An arginine on a strand of a phage head-tail adapter protein from Bacteroidota lay at the centre of the site, where several side chains of a 90-residue helical minibinder met it. All structures and binding effects described here were predicted by computation, and none is an experimental finding.

Target sequence: MRAGLLTDTISFYSISNTKSSSGAIIKNKTLVINSRCQVLKNTGKNGVLNSEEFNSNLLEVKVRYNPIINETLIVLLRGKTYKIENIFLNKKDNSYSISLKKVDE

Starting binder sequence: QSEYYYILNNINNFNLKLDDFYNKRMLYREAAEEQGEQGQQQQQQRQQEEEEFRRELRRDLRFLRRLLRRASGRAYRLLRLQIEWARRLL

Predicted structure:
């Protein structure tokens, strides 16, 4: 795979909370934007964690810059849900590098 | 309600077209590192495709601006932001 190509698809959602008539919290997940992305290999081997499990919980992706994308959004990628930990702007090619941490259920 | 999802679908299709063009531009950049006659032909092809992309972008932006006149609430905010950003690619 050549560097720089956006071959995967990633979806960004916003989350809002509302209360039902019974007082229960209802999470509303609304699609914000779909984008192509490049999944970057994560080599974060810190601490005593199993590196296979660590790699499956942490990902870095590259997307084309879009101001709709911000750190408050939830991500769906390859059937798994992630939180955005960090967004870094690459000025050379006007792209975002996004650090993702898998969300348990 | 059906209009909201229609607008959102158009925003997403438009964004994915921009991503596809980004990939094409990256591939032409790699090919342009080749020298000689083949590199010159690739550069001419790239220029022609970029001109066509800009014409398509202008057409798509006009369409999205027409949708913006009908949009309200969240669809309006997302569409407006996308249009403002995309104009910078011209």
């Amino acid at each position: 795979m050549r560097a720089g190509l956006l071959t995967d698809t990633i979806s960004f959602y916003s989350i809002s909370n509302t209360k039902s008539s019974s007082g229960a919290i209802i999470k509303n997940k609304t699609l914000v934007i779909n984008s192509r992305c490049q999944v970057l290999k994560n080599t974060g081997k810190n601490g005593v964690l199993n590196s296979e499990e660590f790699n499956s919980n942490l990902l870095e992706v590259k997307v084309r810059y879009n101001p709709i994308i911000n750190e408050t959004l939830i991500v769906l990628l390859r059937g798994k849900t992630y939180k955005i930990e960090n967004i870094f702007l690459n000025k050379k090619d006007n792209s975002y590098s996004i650090s993702l941490k898998k969300v348990d259920e | 309600q059906s209009e909201y999802y229609y607008i959102l679908n158009n925003i997403n299709n438009f964004n994915l077209k921009l991503d596809d063009f980004y990939n094409k531009r990256m591939l032409y950049r790699e090919a342009a590192e080749e020298q000689g006659e083949q590199g010159q032909q690739q550069q001419q092809q790239r220029q022609q495709e970029e001109e066509e992309f800009r014409r398509e972008l202008r057409r798509d932006l006009r369409f999205l601006r027409r949708l913006l006149r009908r949009a309200s609430g969240r669809a309006y905010r997302l569409l407006r932001l996308q249009i403002e950003w995309a104009r910078r690619l011209l």

That arginine was the target's R64. Binder helix 1 ran past it, along target residues 31–36 and the loop holding L5 and L6, while helix 3 covered the target's Y65–I68 loop. Each candidate was compared with the parent sequence, the best design up to that point.

The first candidate was N23L. In helix 1, N23 rested against target L5 and L6 and hydrogen-bonded to the L6 backbone. Predicted affinity decreased sharply, and the binder could no longer be placed reliably. Leucine is similar in size but has no amide, so the backbone hydrogen bond probably mattered despite its hydrophobic surroundings.

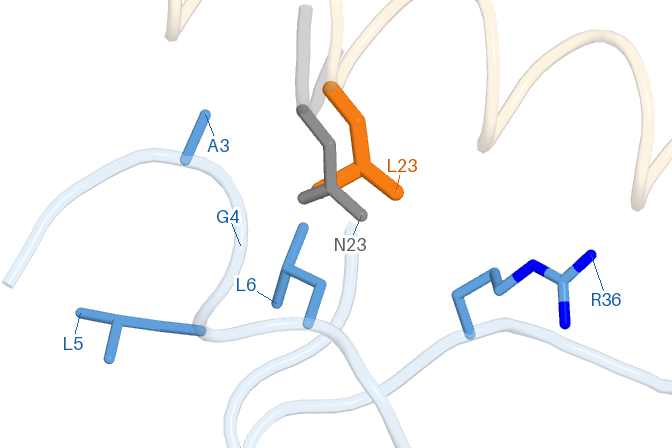
N23L near target L5, L6 and R36, with the old side chain in gray, the new one in orange and target residues in blue. These views use one predicted model apiece and draw its polar contacts as dashes; the text counts only contacts that most of the models share.

L8F changed a helix 1 leucine that lay against target L31. Predicted binding was essentially unchanged. The ring reached target V32 as well, but the extra contact brought no evident benefit, and leucine stayed.

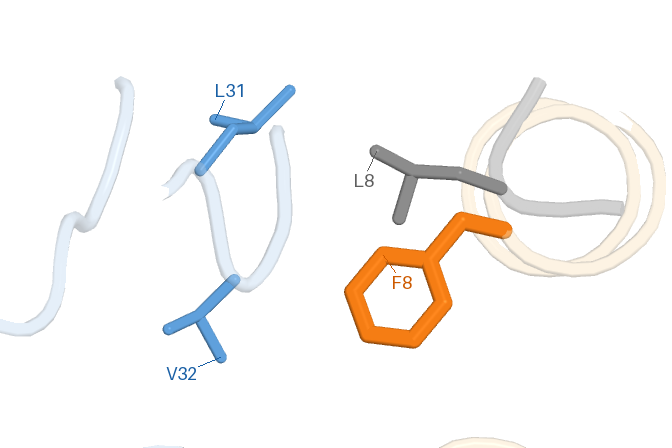
L8F beside target L31 and V32.

In helix 3, Q82I replaced a glutamine that hydrogen-bonded to target N66 and touched I68. Predicted affinity increased. Isoleucine gave up the hydrogen bond and kept the I68 contact, suggesting that a nonpolar side chain, which is cheaper to bury than an amide, suited this spot. This candidate became the parent sequence.

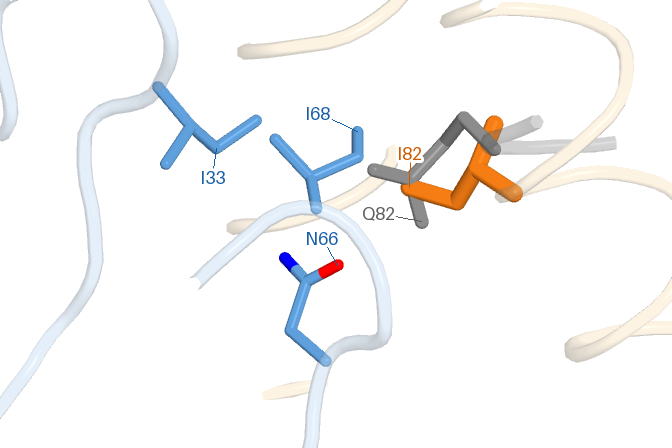
Q82I with target I33, N66 and I68.

Y4W/N15M/L18R/N23G altered helix 1. Y4 had touched target T30; N15 had met I33 and hydrogen-bonded to R64, N66 and the N34 backbone; L18 had leaned on R64; and N23 had held the L6 backbone. The result was a large predicted loss, with no dependable model of the complex. Removing two polar side chains and putting a positive charge beside target R64 could each have hurt, but their shares could not be separated.

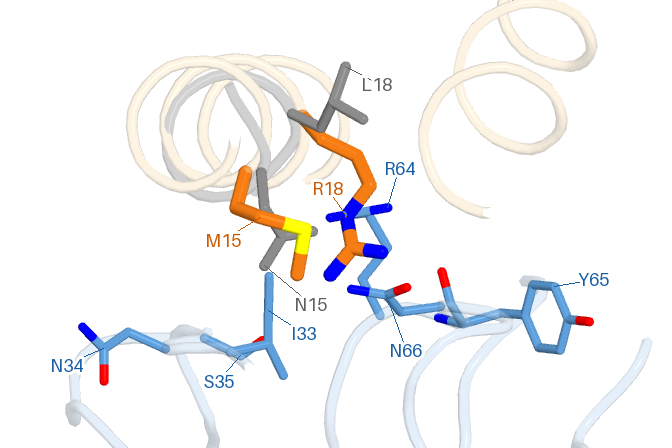
N15M and L18R laid onto the earlier design's pose, near target I33, N34, R64 and N66.

Y22W enlarged a helix 1 ring that sat against target L6 and R64 and hydrogen-bonded to both the side chain and backbone of D93. Predicted binding was reduced. Tryptophan kept the backbone bond and spread onto target D93 and S95, but lost the side-chain bond. The tyrosine's smaller ring and hydroxyl probably fitted better, and it was retained.

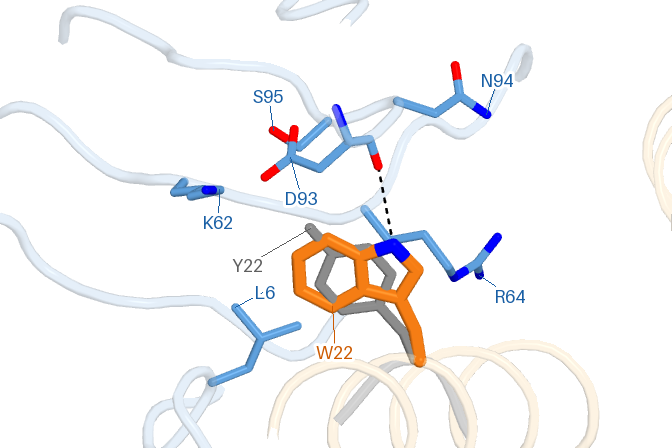
Y22W among target L6, R64, D93 and S95.

E30D shortened a helix 1 glutamate that had no lasting target contact in the parent sequence. Predicted affinity held level, so the substitution was set aside. Aspartate only grazed target M1, as might be expected at a loosely engaged edge.

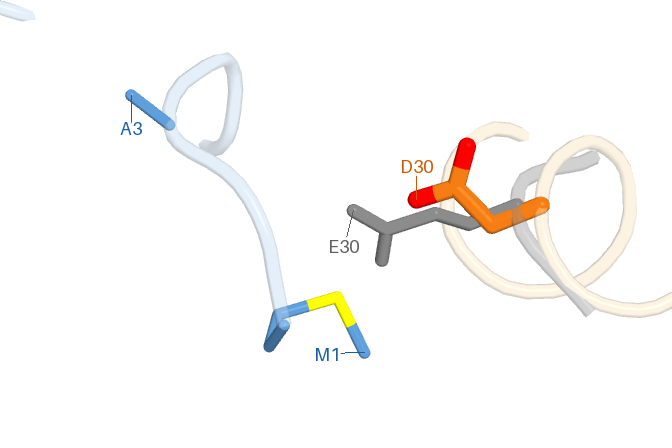
E30D near target M1 and A3.

Next came Y4F/L16M/L18R/L81I, at residues that touched, respectively, target T30, S35, R64 and the P67/I68 pair. Predicted binding was greatly reduced, and the binder's position became uncertain. Three substitutions were chemically mild, which made L18R and its likely repulsion from target R64 the main suspect, though it was not tested alone.

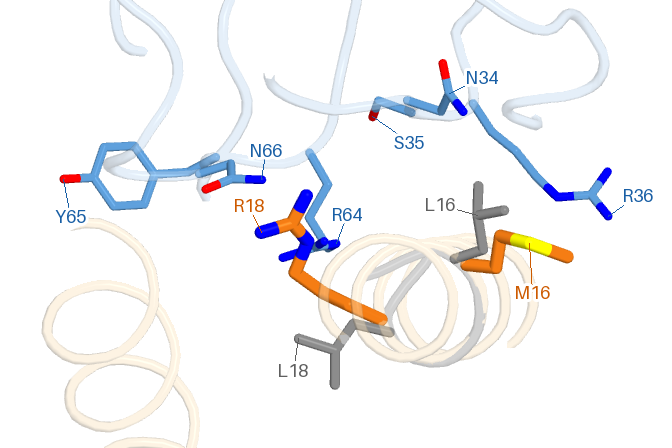
L16M and L18R laid onto the earlier design's pose, near target S35, R36 and R64.

In Y4Q/L8E/R29H/R74V, Y4 had contacted target T30, L8 had covered L31 and V32, R29 had brushed K92 and D93, and R74 in helix 3 had hydrogen-bonded to S14. There was no appreciable predicted gain or loss. None of the replacements kept a stable contact, suggesting that these peripheral interactions contributed little. The parent sequence stood.

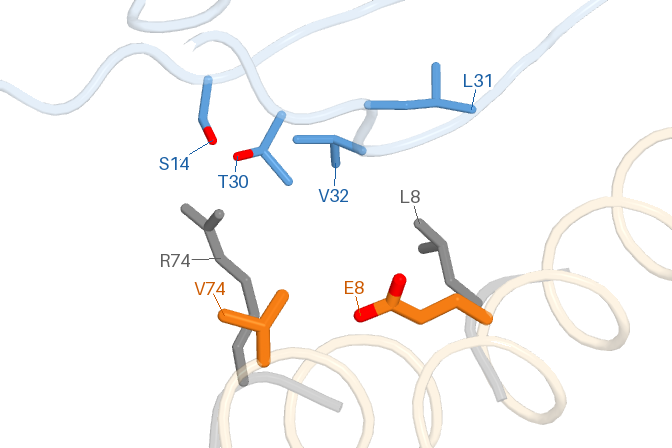
R74V and L8E near target S14, T30, L31 and V32.

L18G/N23L/E30I/R74K replaced the binder residues meeting target R64 (L18), L5 and L6 (N23), and S14 (R74), along with the unengaged E30. Predicted affinity fell steeply, and no trustworthy binding arrangement emerged. N23L had done as much alone, and glycine at 18 may also have weakened the helix and uncovered target R64.

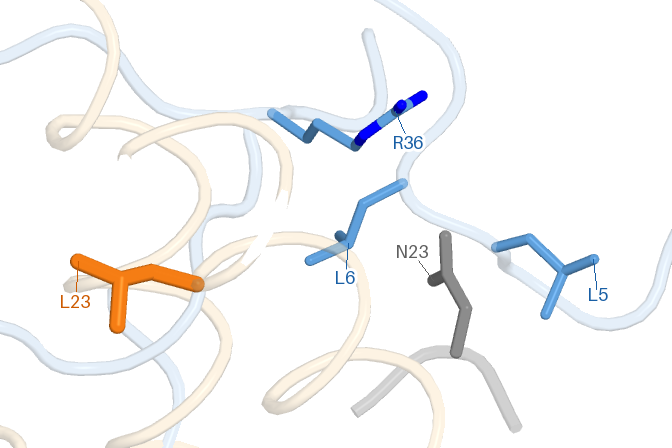
N23L laid onto the earlier design's pose, beside target L5, L6 and R36.

F21M/E30R/A32E/I82N combined three helix 1 positions lacking steady target contacts with I82, which rested on target I68. A large predicted loss followed. The new R30 touched target A3 and hydrogen-bonded to its backbone, while N82 traded the I68 contact for a hydrogen bond to N66. Returning an amide to position 82 plausibly undid the earlier gain, but the contacts did not explain a loss this large.

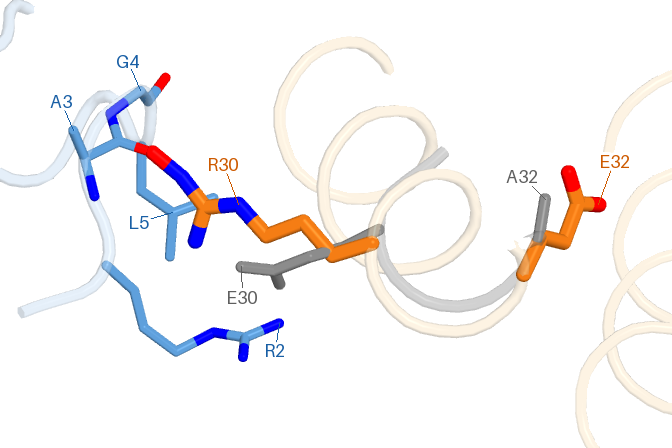
E30R and A32E near target R2, A3 and L5.

Q42R/E56R/L81I/W85L paired two helix 2 positions away from the interface with two in helix 3, where L81 lay on target P67 and I68, and W85 on Y65, P67 and N94. Predicted binding was improved, making this the new parent sequence. I81 kept the same partners, L85 settled on target Y65, N66 and P67, and neither arginine engaged the target. Elsewhere, binder L16 gained contact with target N34, while the N15 hydrogen bond to target N66 and the Y22 bond to the D93 side chain disappeared, so neither appeared essential. Compact aliphatic side chains may have fitted the loop better, although no single substitution could be credited.

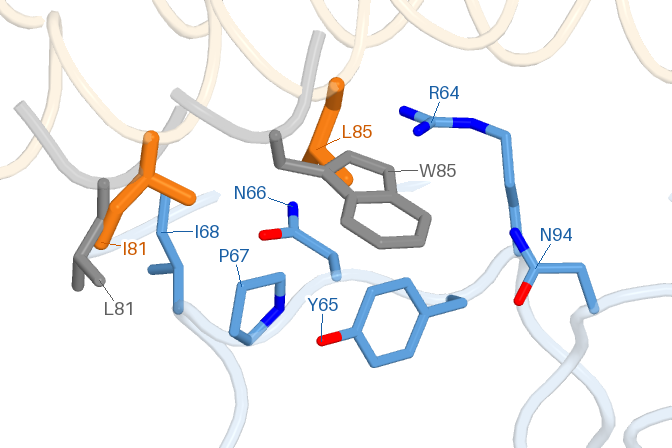
W85L and L81I at target Y65, N66, P67 and I68.

E50I changed a helix 2 glutamate that was not in regular contact with the target. Predicted binding stayed about the same. Isoleucine found no partner either, and it was not carried forward.

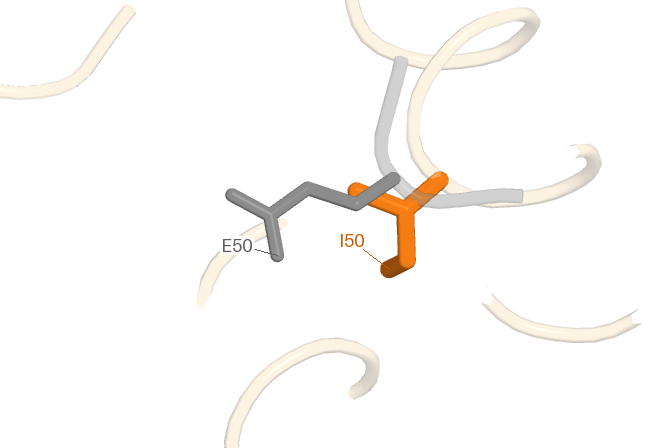
E50I, with no target residue close enough to be drawn.

N12L/L18E/N23Y/L27I returned to helix 1. N12 had touched target I33 and hydrogen-bonded to the N34 backbone, L18 had met R64, N23 had bonded to the L6 backbone, and L27 had skimmed M1 and L5. Predicted affinity dropped heavily, leaving the complex poorly defined. Glutamate might have paired with target R64, but any benefit was probably outweighed by losing both asparagines.

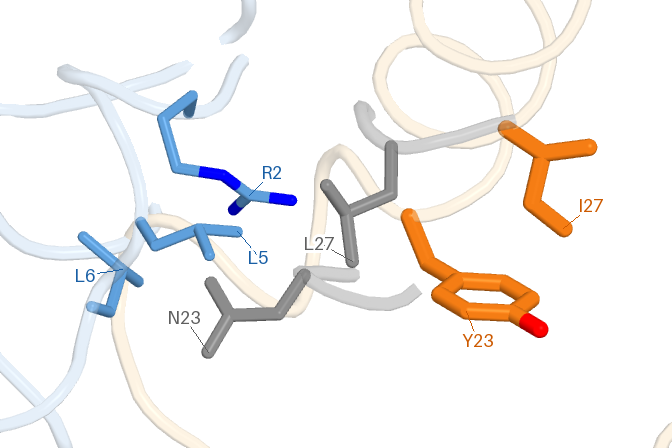
N23Y and L27I laid onto the earlier design's pose, near target R2, L5 and L6.

L16D put a negative charge where a helix 1 leucine lay across target N34, S35 and R36. Predicted affinity hardly moved. Aspartate formed a salt bridge with target R36, and binder L8 picked up contact with target L31. The charge pair may simply have offset the lost packing, and leucine remained.

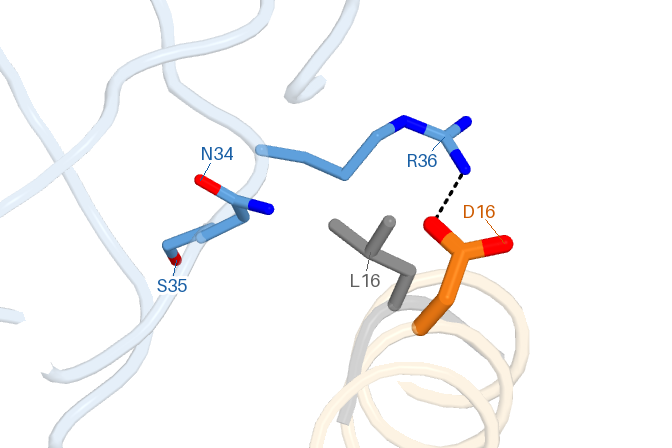
L16D beside target N34, S35 and R36.

N12L/N23E/E30Y/R74S replaced the asparagines bonded to the target's N34 and L6 backbone, together with E30, now touching target M1, and R74, only lightly touching S14 and V32. The predicted loss was severe, and the model could not dock the binder with confidence. Positions 30 and 74 had tolerated other substitutions, which pointed to the asparagines. Neither leucine nor charged glutamate can donate a side-chain hydrogen bond as an amide does.

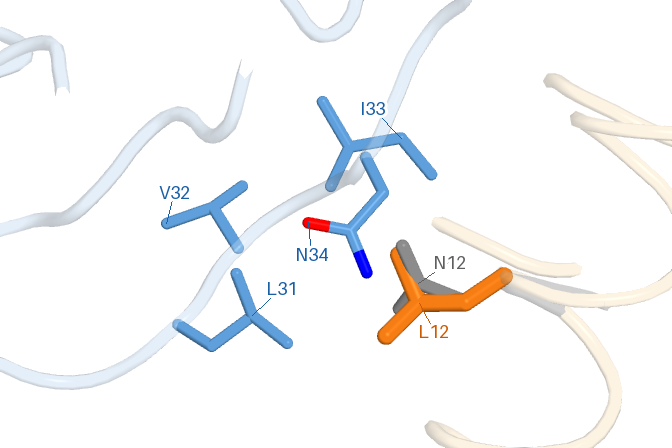
N12L laid onto the earlier design's pose, near target V32, I33 and N34.

D19S changed a helix 1 aspartate that formed a salt bridge with target R64, hydrogen-bonded to S35 and the R36 backbone, and lay against R36. Predicted binding was drastically reduced, with no reliable placement on the target. Serine, shorter and uncharged, presumably could not link R64 to the neighbouring strand, and the substitution was dropped.

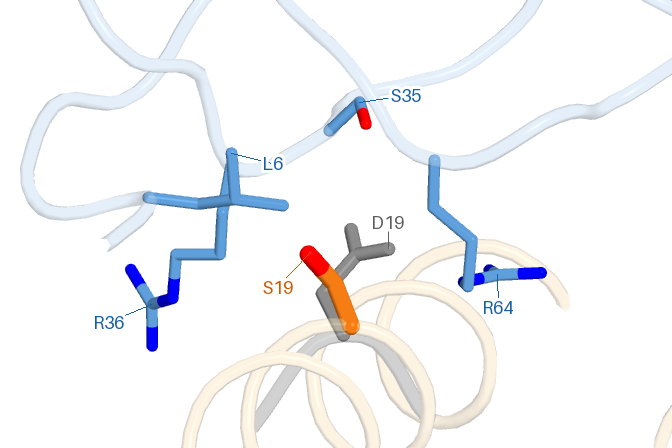
D19S laid onto the earlier design's pose, among target L6, S35, R36 and R64.

The best design overall carried Q42R/E56R/L81I/Q82I/W85L. It showed a large predicted gain over the start and a confidently modelled interface.

Final binder sequence: QSEYYYILNNINNFNLKLDDFYNKRMLYREAAEEQGEQGQQRQQQRQQEEEEFRRRLRRDLRFLRRLLRRASGRAYRLLRIIIELARRLL

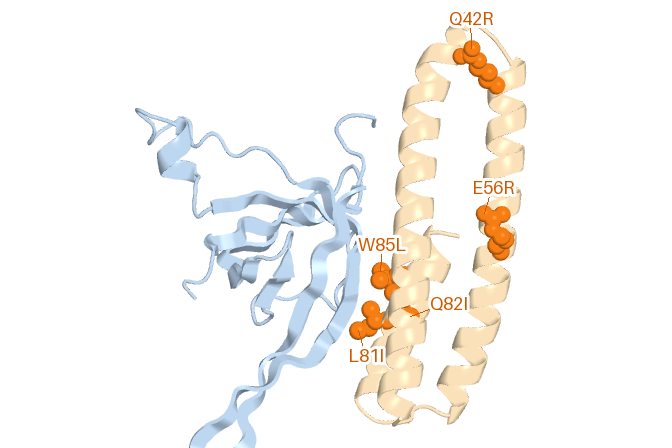
The final complex, with the target in pale blue, the binder in pale orange and side chains that differ from the start as orange spheres.

For this target, the predictions favor a precise polar face on binder helix 1. The clearest needs are aspartate at 19, joining target R64 to S35 and R36, and asparagine at 23, for the L6 backbone. Tyrosine is preferred to tryptophan at 22. Binder N12 and N15, which bond to the target's N34 backbone, and L18, against target R64, look worth keeping, though they were changed only in combinations. Binder D20 paired with target R36 but was never varied.

On helix 3, the predictions favor aliphatic side chains over the target's Y65–I68 loop: isoleucine at 82 and, with less direct evidence, isoleucine at 81 and leucine at 85. In the final model, binder L78 and I81 covered target I68, while I82 no longer made a steady contact. Binder positions 4, 8, 16, 29, 30, 50 and 74 tolerated at least one substitution with no predicted gain. The things to avoid are replacing D19 or N23, returning an amide to 82 and, probably, placing a positive charge at 18 beside target R64.